# Nanobody mutations at a helix and strand site on acylphosphatase

A tryptophan on a strand of acylphosphatase marks this binding site, where nonpolar side chains lie beside charged helical residues. The binder is a 120-residue nanobody, numbered sequentially along its chain rather than by an antibody scheme. All structures and binding effects come from computation, and none from measurement.

Target: MSEKSRIRIFVSGSVQGVFFRSQTKNKAEELGLFGWVRNLTDGRVEILAEGEREKLEKLVDWARKGPDSARVDGLQIDWQEFKGEFEDFEIKYGG

Starting nanobody: QVQLVESGGGLVQPGGSLRLSCAASGFTFSKYDMSWVRQAPGEGFEWVSSIFSSGHTTDGDSAKGRFTTSRDDAKNTLYLQMSNLQPEDTGVYYCATGFIVIPDRGLGSWGQGTQVTVSS

In the starting model, binder D33 in CDR1 forms a salt bridge with target R53 and a hydrogen bond with target W79. In CDR2, F52 lies against target E57, V60 and W79, while S54 hydrogen-bonds to target E57, and H56 and T58 to target D61. Framework W47 rests on target R64. In CDR3, F99 covers target V60 and I77, and V101 and I102 meet target G74 and L75.

A script chose the mutations. Each mutant is built on the running best, initially the starting design, and compared with it.

## 1. L107S

L107S, in CDR3, leaves predicted binding unchanged. Leucine only grazes target Q76, and serine has no stable partner, suggesting that this position contributes little here. Elsewhere, binder S53 gains a hydrogen bond to target R53, and binder I102 leaves target L75. The starting design is kept.

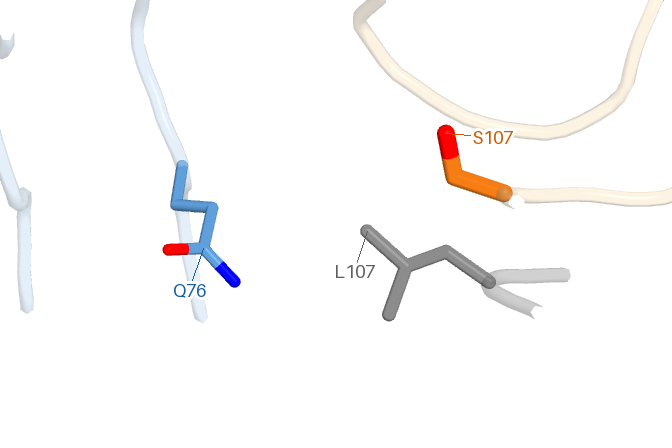
L107S near target Q76, with the old side chain in gray, the new one in orange and target residues in blue. Here and below, any dashes link polar atoms that lie close in one sampled model; the text follows the consensus of the predictions, so the two can differ.

## 2. D33Q, F52V, I102V

Together, D33Q, F52V and I102V, one in each CDR, are predicted to weaken binding and are dropped. The model finds no reliable pose. Glutamine removes the charge facing target R53, and the valines offer less surface to target W79 and L75, but these effects cannot be separated.

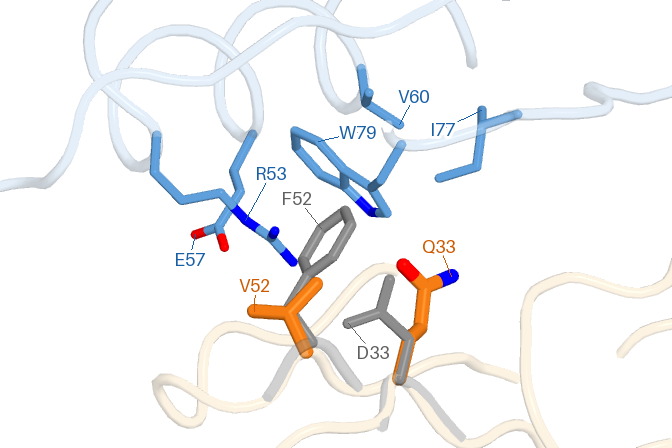
F52V and D33Q overlaid on the earlier pose, with target R53, E57, V60, I77 and W79.

## 3. D33N, S54Q, F99T

With D33N, S54Q and F99T, predicted affinity falls, and the mutant is discarded. Its placement is uncertain, so the new contacts are unknown. Asparagine cannot form a salt bridge with target R53, glutamine lengthens the group facing target E57, and threonine replaces the ring over target V60 and I77. Any of these could contribute.

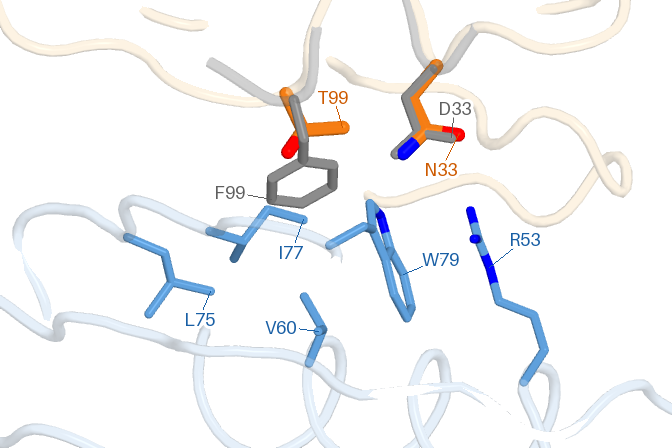
F99T and D33N overlaid on the earlier pose, with target R53, V60, L75, I77 and W79.

## 4. D33L

D33L alone is computed to be unfavorable and is not kept. No dependable pose emerges. Leucine is close to aspartate in size but can bond with neither target R53 nor W79, which suggests that this CDR1 position needs its polar group.

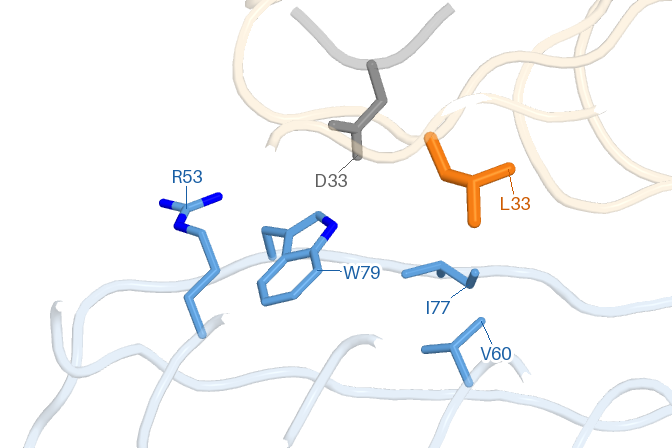
D33L with target R53, V60, I77 and W79.

## 5. D33L, F52D, V101S

Combining D33L, F52D and V101S is expected to hurt, and the starting design stays. The pose is unresolved. Position 52 trades its ring for an acid where it had met acidic target E57, and position 101 loses nonpolar bulk at target G74 and L75. Since D33L suffices for a predicted loss, little can be inferred about the other two.

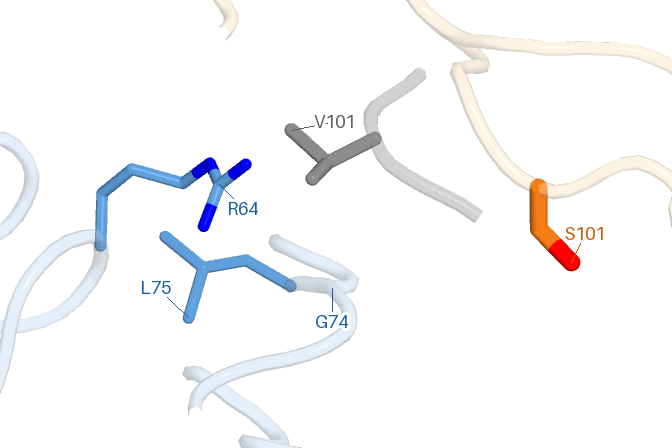
V101S overlaid on the earlier pose, with target R64, G74 and L75.

## 6. P103D

Predicted binding is improved by P103D in CDR3, and this mutant becomes the running best. Neither proline nor aspartate touches the target consistently, and binder I102 loses its packing against target L75. The contacts do not explain the gain.

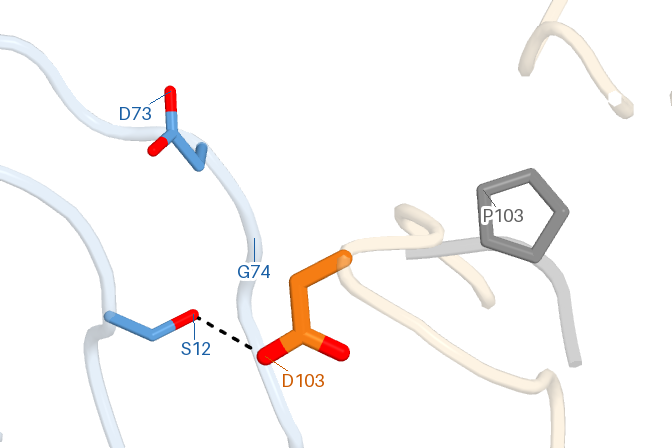
P103D near target S12, D73 and G74, with the old binder overlaid on the new pose.

## 7. S53Y, H56Y, F99V

S53Y and H56Y in CDR2, with F99V in CDR3, have no net effect on predicted affinity and are not adopted. The pose shifts. Binder Y53 retains serine's hydrogen bond to target R53, adds one to target E3 and lies against both. Binder Y56 keeps histidine's contacts with target D61 and reaches target K58. However, binder V99 holds target I77 without V60, and binder D33 approaches the like charge of target E57. Gains and losses may cancel.

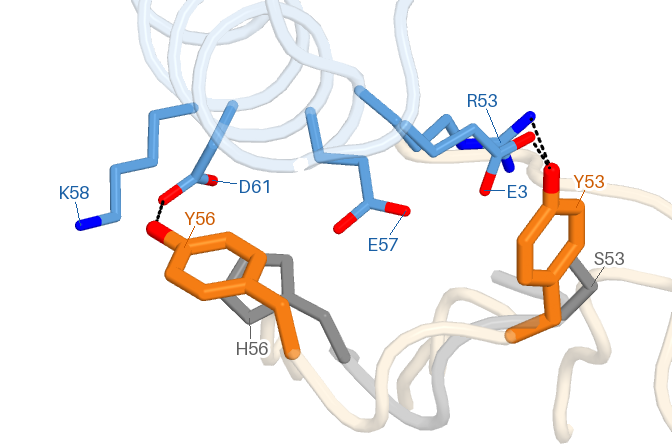
H56Y and S53Y with target E3, R53, E57, K58 and D61.

## 8. D59E, V101T, D103N

D59E in CDR2, with V101T and D103N in CDR3, is computed to be neutral, so the running best stands. Either acid at 59 only brushes target R64, and position 103 remains without a partner. Binder T101 exchanges valine's packing on target G74 for a hydrogen bond to the backbone of target L75, apparently an even trade.

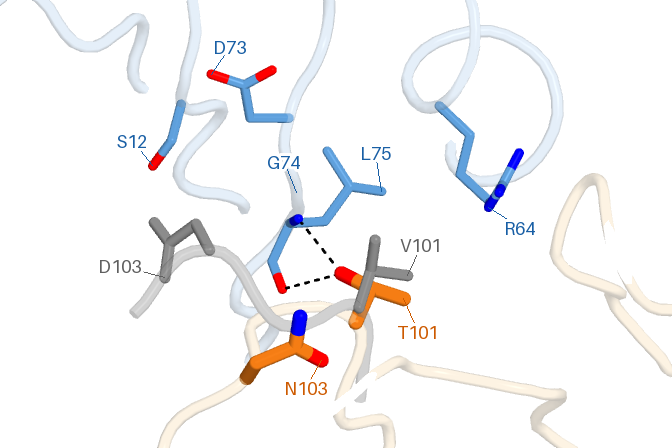
V101T and D103N with target S12, R64, D73, G74 and L75.

## 9. D103Q

Predicted affinity holds steady with D103Q, which is not retained. Glutamine just reaches target D73, where aspartate had no lasting contact, and binder F99 gains packing on target L75. A negative charge at 103 seems unnecessary.

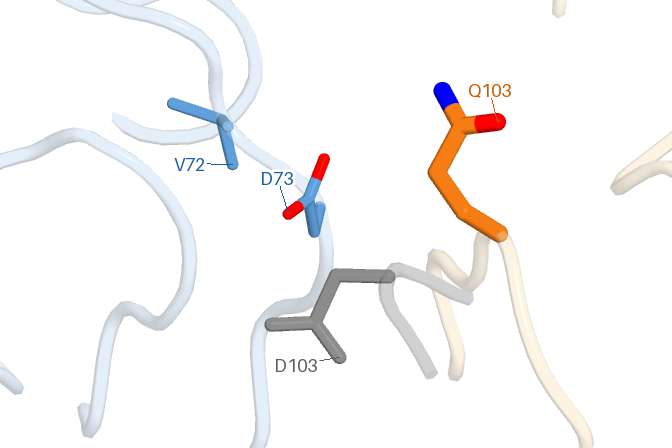
D103Q near target V72 and D73, with the old binder overlaid on the new pose.

## 10. L107H

L107H is expected neither to help nor to hurt, and leucine stays. Histidine gives up the faint contact with target Q76, while binder I102 regains target L75. Like serine, it appears tolerated because it stays off the interface.

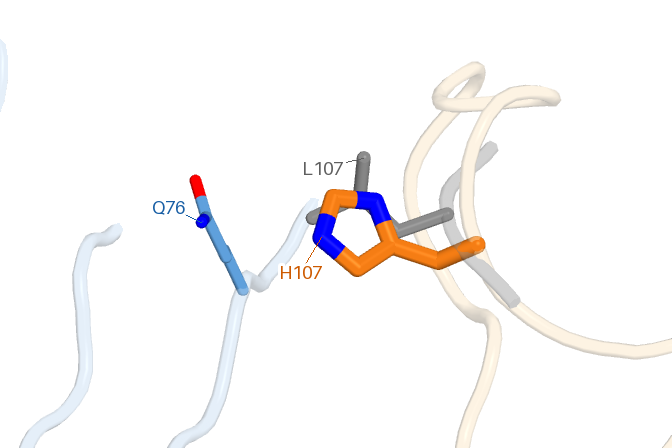
L107H near target Q76.

## 11. D33M, F99Q, L107S

D33M, F99Q and L107S together are predicted to weaken binding greatly and are rejected. The model cannot place the nanobody with confidence. Methionine lacks the carboxylate that engaged target R53 and W79, a plausible cause given D33L. The shares of glutamine, replacing the ring over target V60 and I77, and of the peripheral serine are unknown.

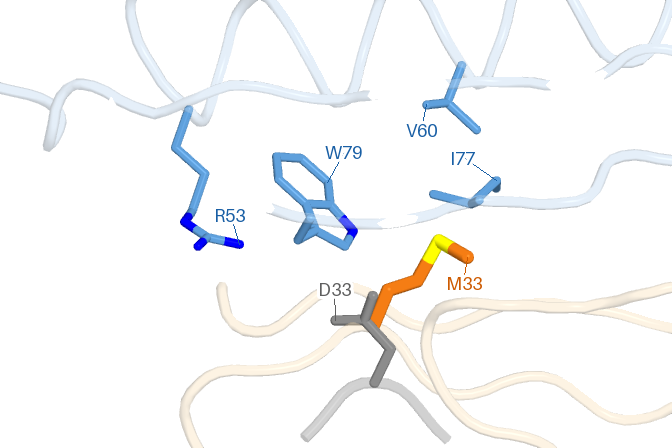
D33M with target R53, V60, I77 and W79.

## 12. D33L, D59W, F99I

For D33L, D59W and F99I, predicted affinity falls sharply, and none is carried forward. There is no credible pose. Besides removing the acid at 33, the mutant puts a bulky ring where aspartate skimmed target R64 and shrinks the side chain covering target V60 and I77. Their separate costs are unresolved.

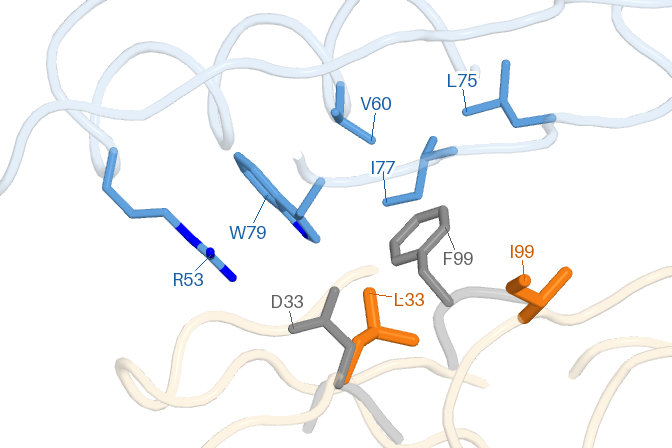
F99I and D33L overlaid on the earlier pose, with target R53, V60, L75, I77 and W79.

## 13. D103M

D103M makes no difference to predicted binding, so aspartate remains. Methionine makes only glancing contact with target D73. Acidic, amide and nonpolar residues fare alike here, suggesting that the earlier gain came from removing proline's constraint on the loop.

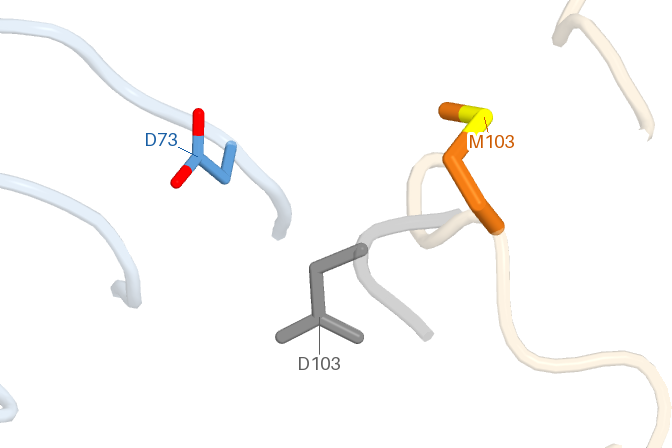
D103M near target D73, with the old binder overlaid on the new pose.

## 14. H56R, F99Q, I102T

H56R in CDR2, with F99Q and I102T in CDR3, is predicted to strengthen binding greatly, giving a new running best. Histidine had hydrogen-bonded to target D61, whereas arginine forms salt bridges with both target E57 and D61 and bonds to the E57 backbone. Binder Q99 preserves packing on target V60 and I77 while its amide bonds to target R64. Binder T102 hydrogen-bonds to the backbone of target D73, a residue isoleucine scarcely reached.

The pose also shifts. Binder S50 and the backbone of binder I100 now bond to target R64, which loses its salt bridge with binder D61, and binder K64 moves away from the like charge of target K65. Better polar matching probably underlies the gain, but no single mutation can be credited.

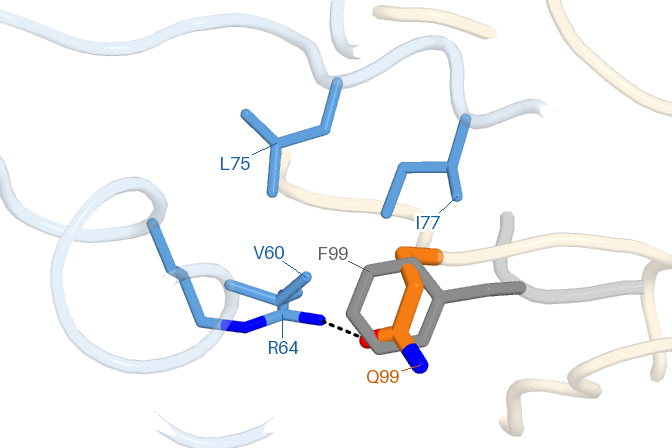
F99Q with target V60, R64, L75 and I77.

## 15. I100P

Predicted affinity rises with I100P, which joins the running best. Both residues hydrogen-bond to target R64 through the backbone, and binder R56 loses its bond to the target E57 backbone. With no new contact to explain the gain, one possibility is that proline holds CDR3 in a suitable shape.

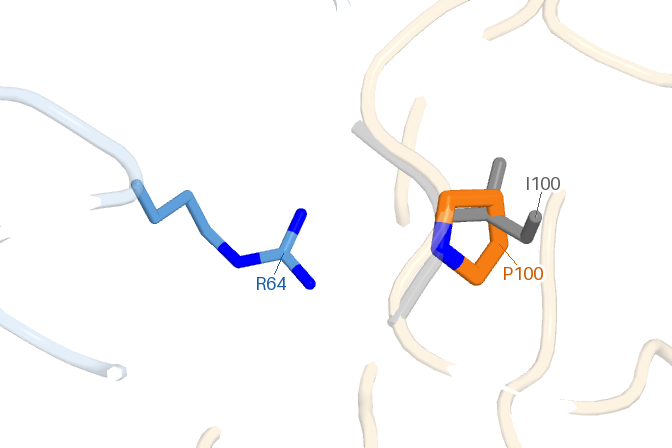
I100P with target R64.

## 16. S50D

S50D, in CDR2, is computed to be strongly unfavorable, and serine is kept. Serine's hydrogen bond to target R64 becomes a salt bridge, but binder Q99 and P100 lose their bonds to that arginine, and Q99 leaves target V60. The new charge pair seems to disrupt a more valuable network.

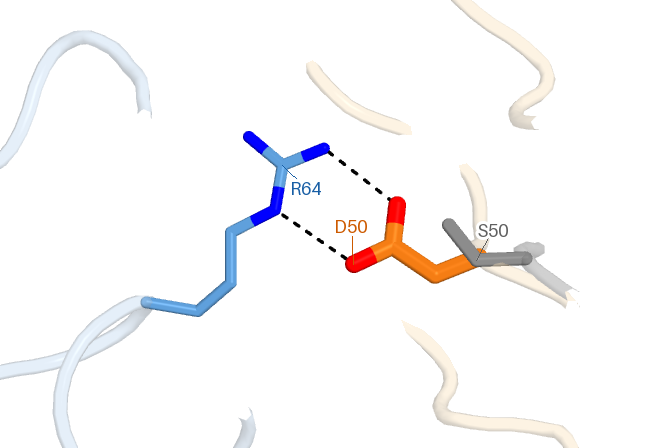
S50D with target R64.

## 17. D33Y

Predicted binding is much reduced by D33Y, which is set aside. In the running best, aspartate still hydrogen-bonds to target W79, although its salt bridge with target R53 is gone. Tyrosine yields no trustworthy pose, suggesting that a large ring cannot substitute for the compact acid despite its hydroxyl.

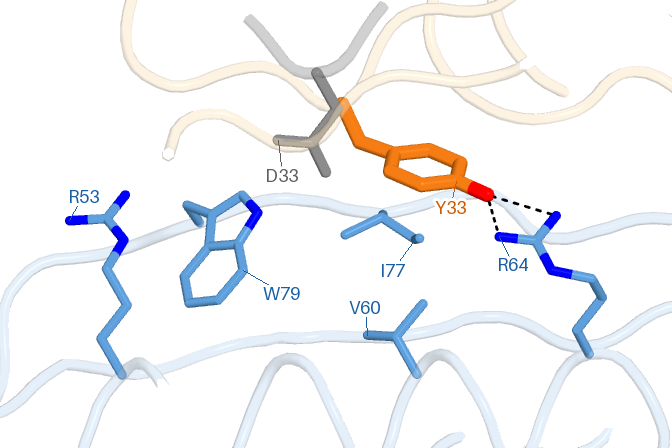
D33Y with target R53, V60, R64, I77 and W79.

## 18. L107F

L107F is expected to hurt considerably, so the running best is retained. Leucine lightly touches target G74, L75 and Q76, whereas phenylalanine presses against target S12, G74 and Q76. Binder S50 and P100 lose their bonds to target R64, so the added packing may pull the interface out of alignment.

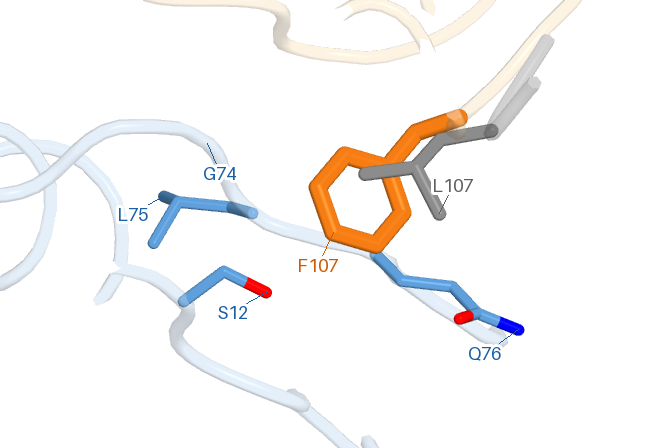
L107F with target S12, G74, L75 and Q76.

## 19. S54G

With S54G in CDR2, predicted affinity falls steeply, and the mutation is not taken up. Glycine loses serine's hydrogen bond to target E57 and only skims target R53. Binder Q99 and V101 gain backbone bonds to the target strand, but V101 stops packing on target V72 and L75. The hydroxyl likely helps anchor the pose, though glycine's flexibility may also matter.

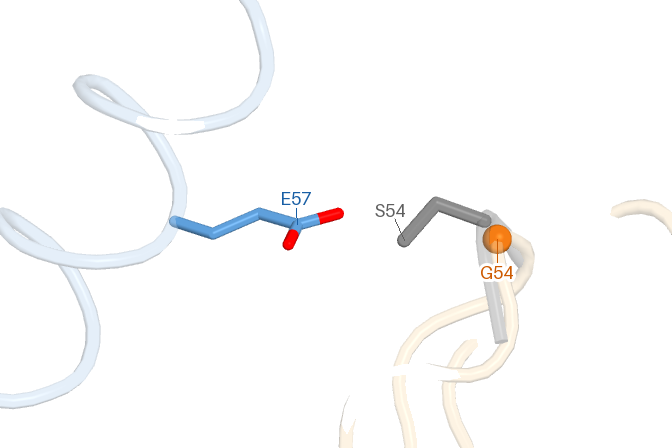
S54G with target E57.

## Final design and the preferences of the site

The best design overall is mutant 15, carrying H56R, F99Q, I100P, I102T and P103D. Its interface is modelled confidently, and its predicted binding is much improved over the start.

Final nanobody: QVQLVESGGGLVQPGGSLRLSCAASGFTFSKYDMSWVRQAPGEGFEWVSSIFSSGRTTDGDSAKGRFTTSRDDAKNTLYLQMSNLQPEDTGVYYCATGQPVTDDRGLGSWGQGTQVTVSS

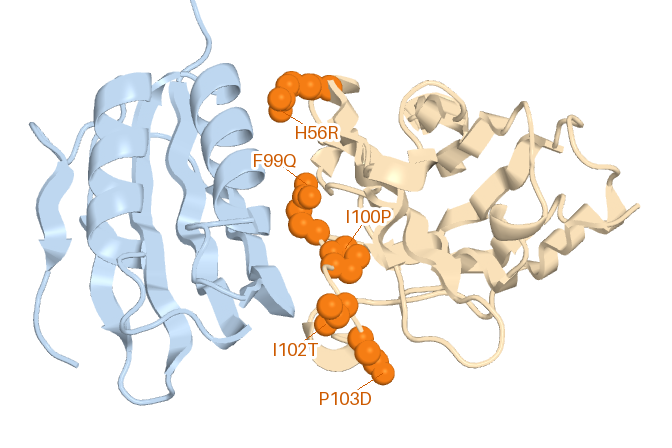
The final complex, with the target in pale blue, the binder in pale orange and side chains that differ from the start as orange spheres.

The predictions favor aspartate at binder position 33, facing target W79, and serine at 54, bonding to target E57. They favor a neutral polar network around target R64, built from binder S50, Q99 and the backbone of P100. Binder R56 complements the acidic helix at target E57 and D61, and T102 meets the backbone of target D73, although these two and Q99 are supported only as a group. Nonpolar packing comes from binder F52 against target V60 and W79, and from binder V101 along the strand, though neither is tested alone.

Position 103 accepts varied side chains, with all those tried preferred to proline. The predictions disfavor replacing binder D33, removing the hydroxyl at 54, or placing aspartate at 50 or phenylalanine at 107. In those last two cases, added contact comes with lost hydrogen bonds around target R64 and much weaker predicted binding.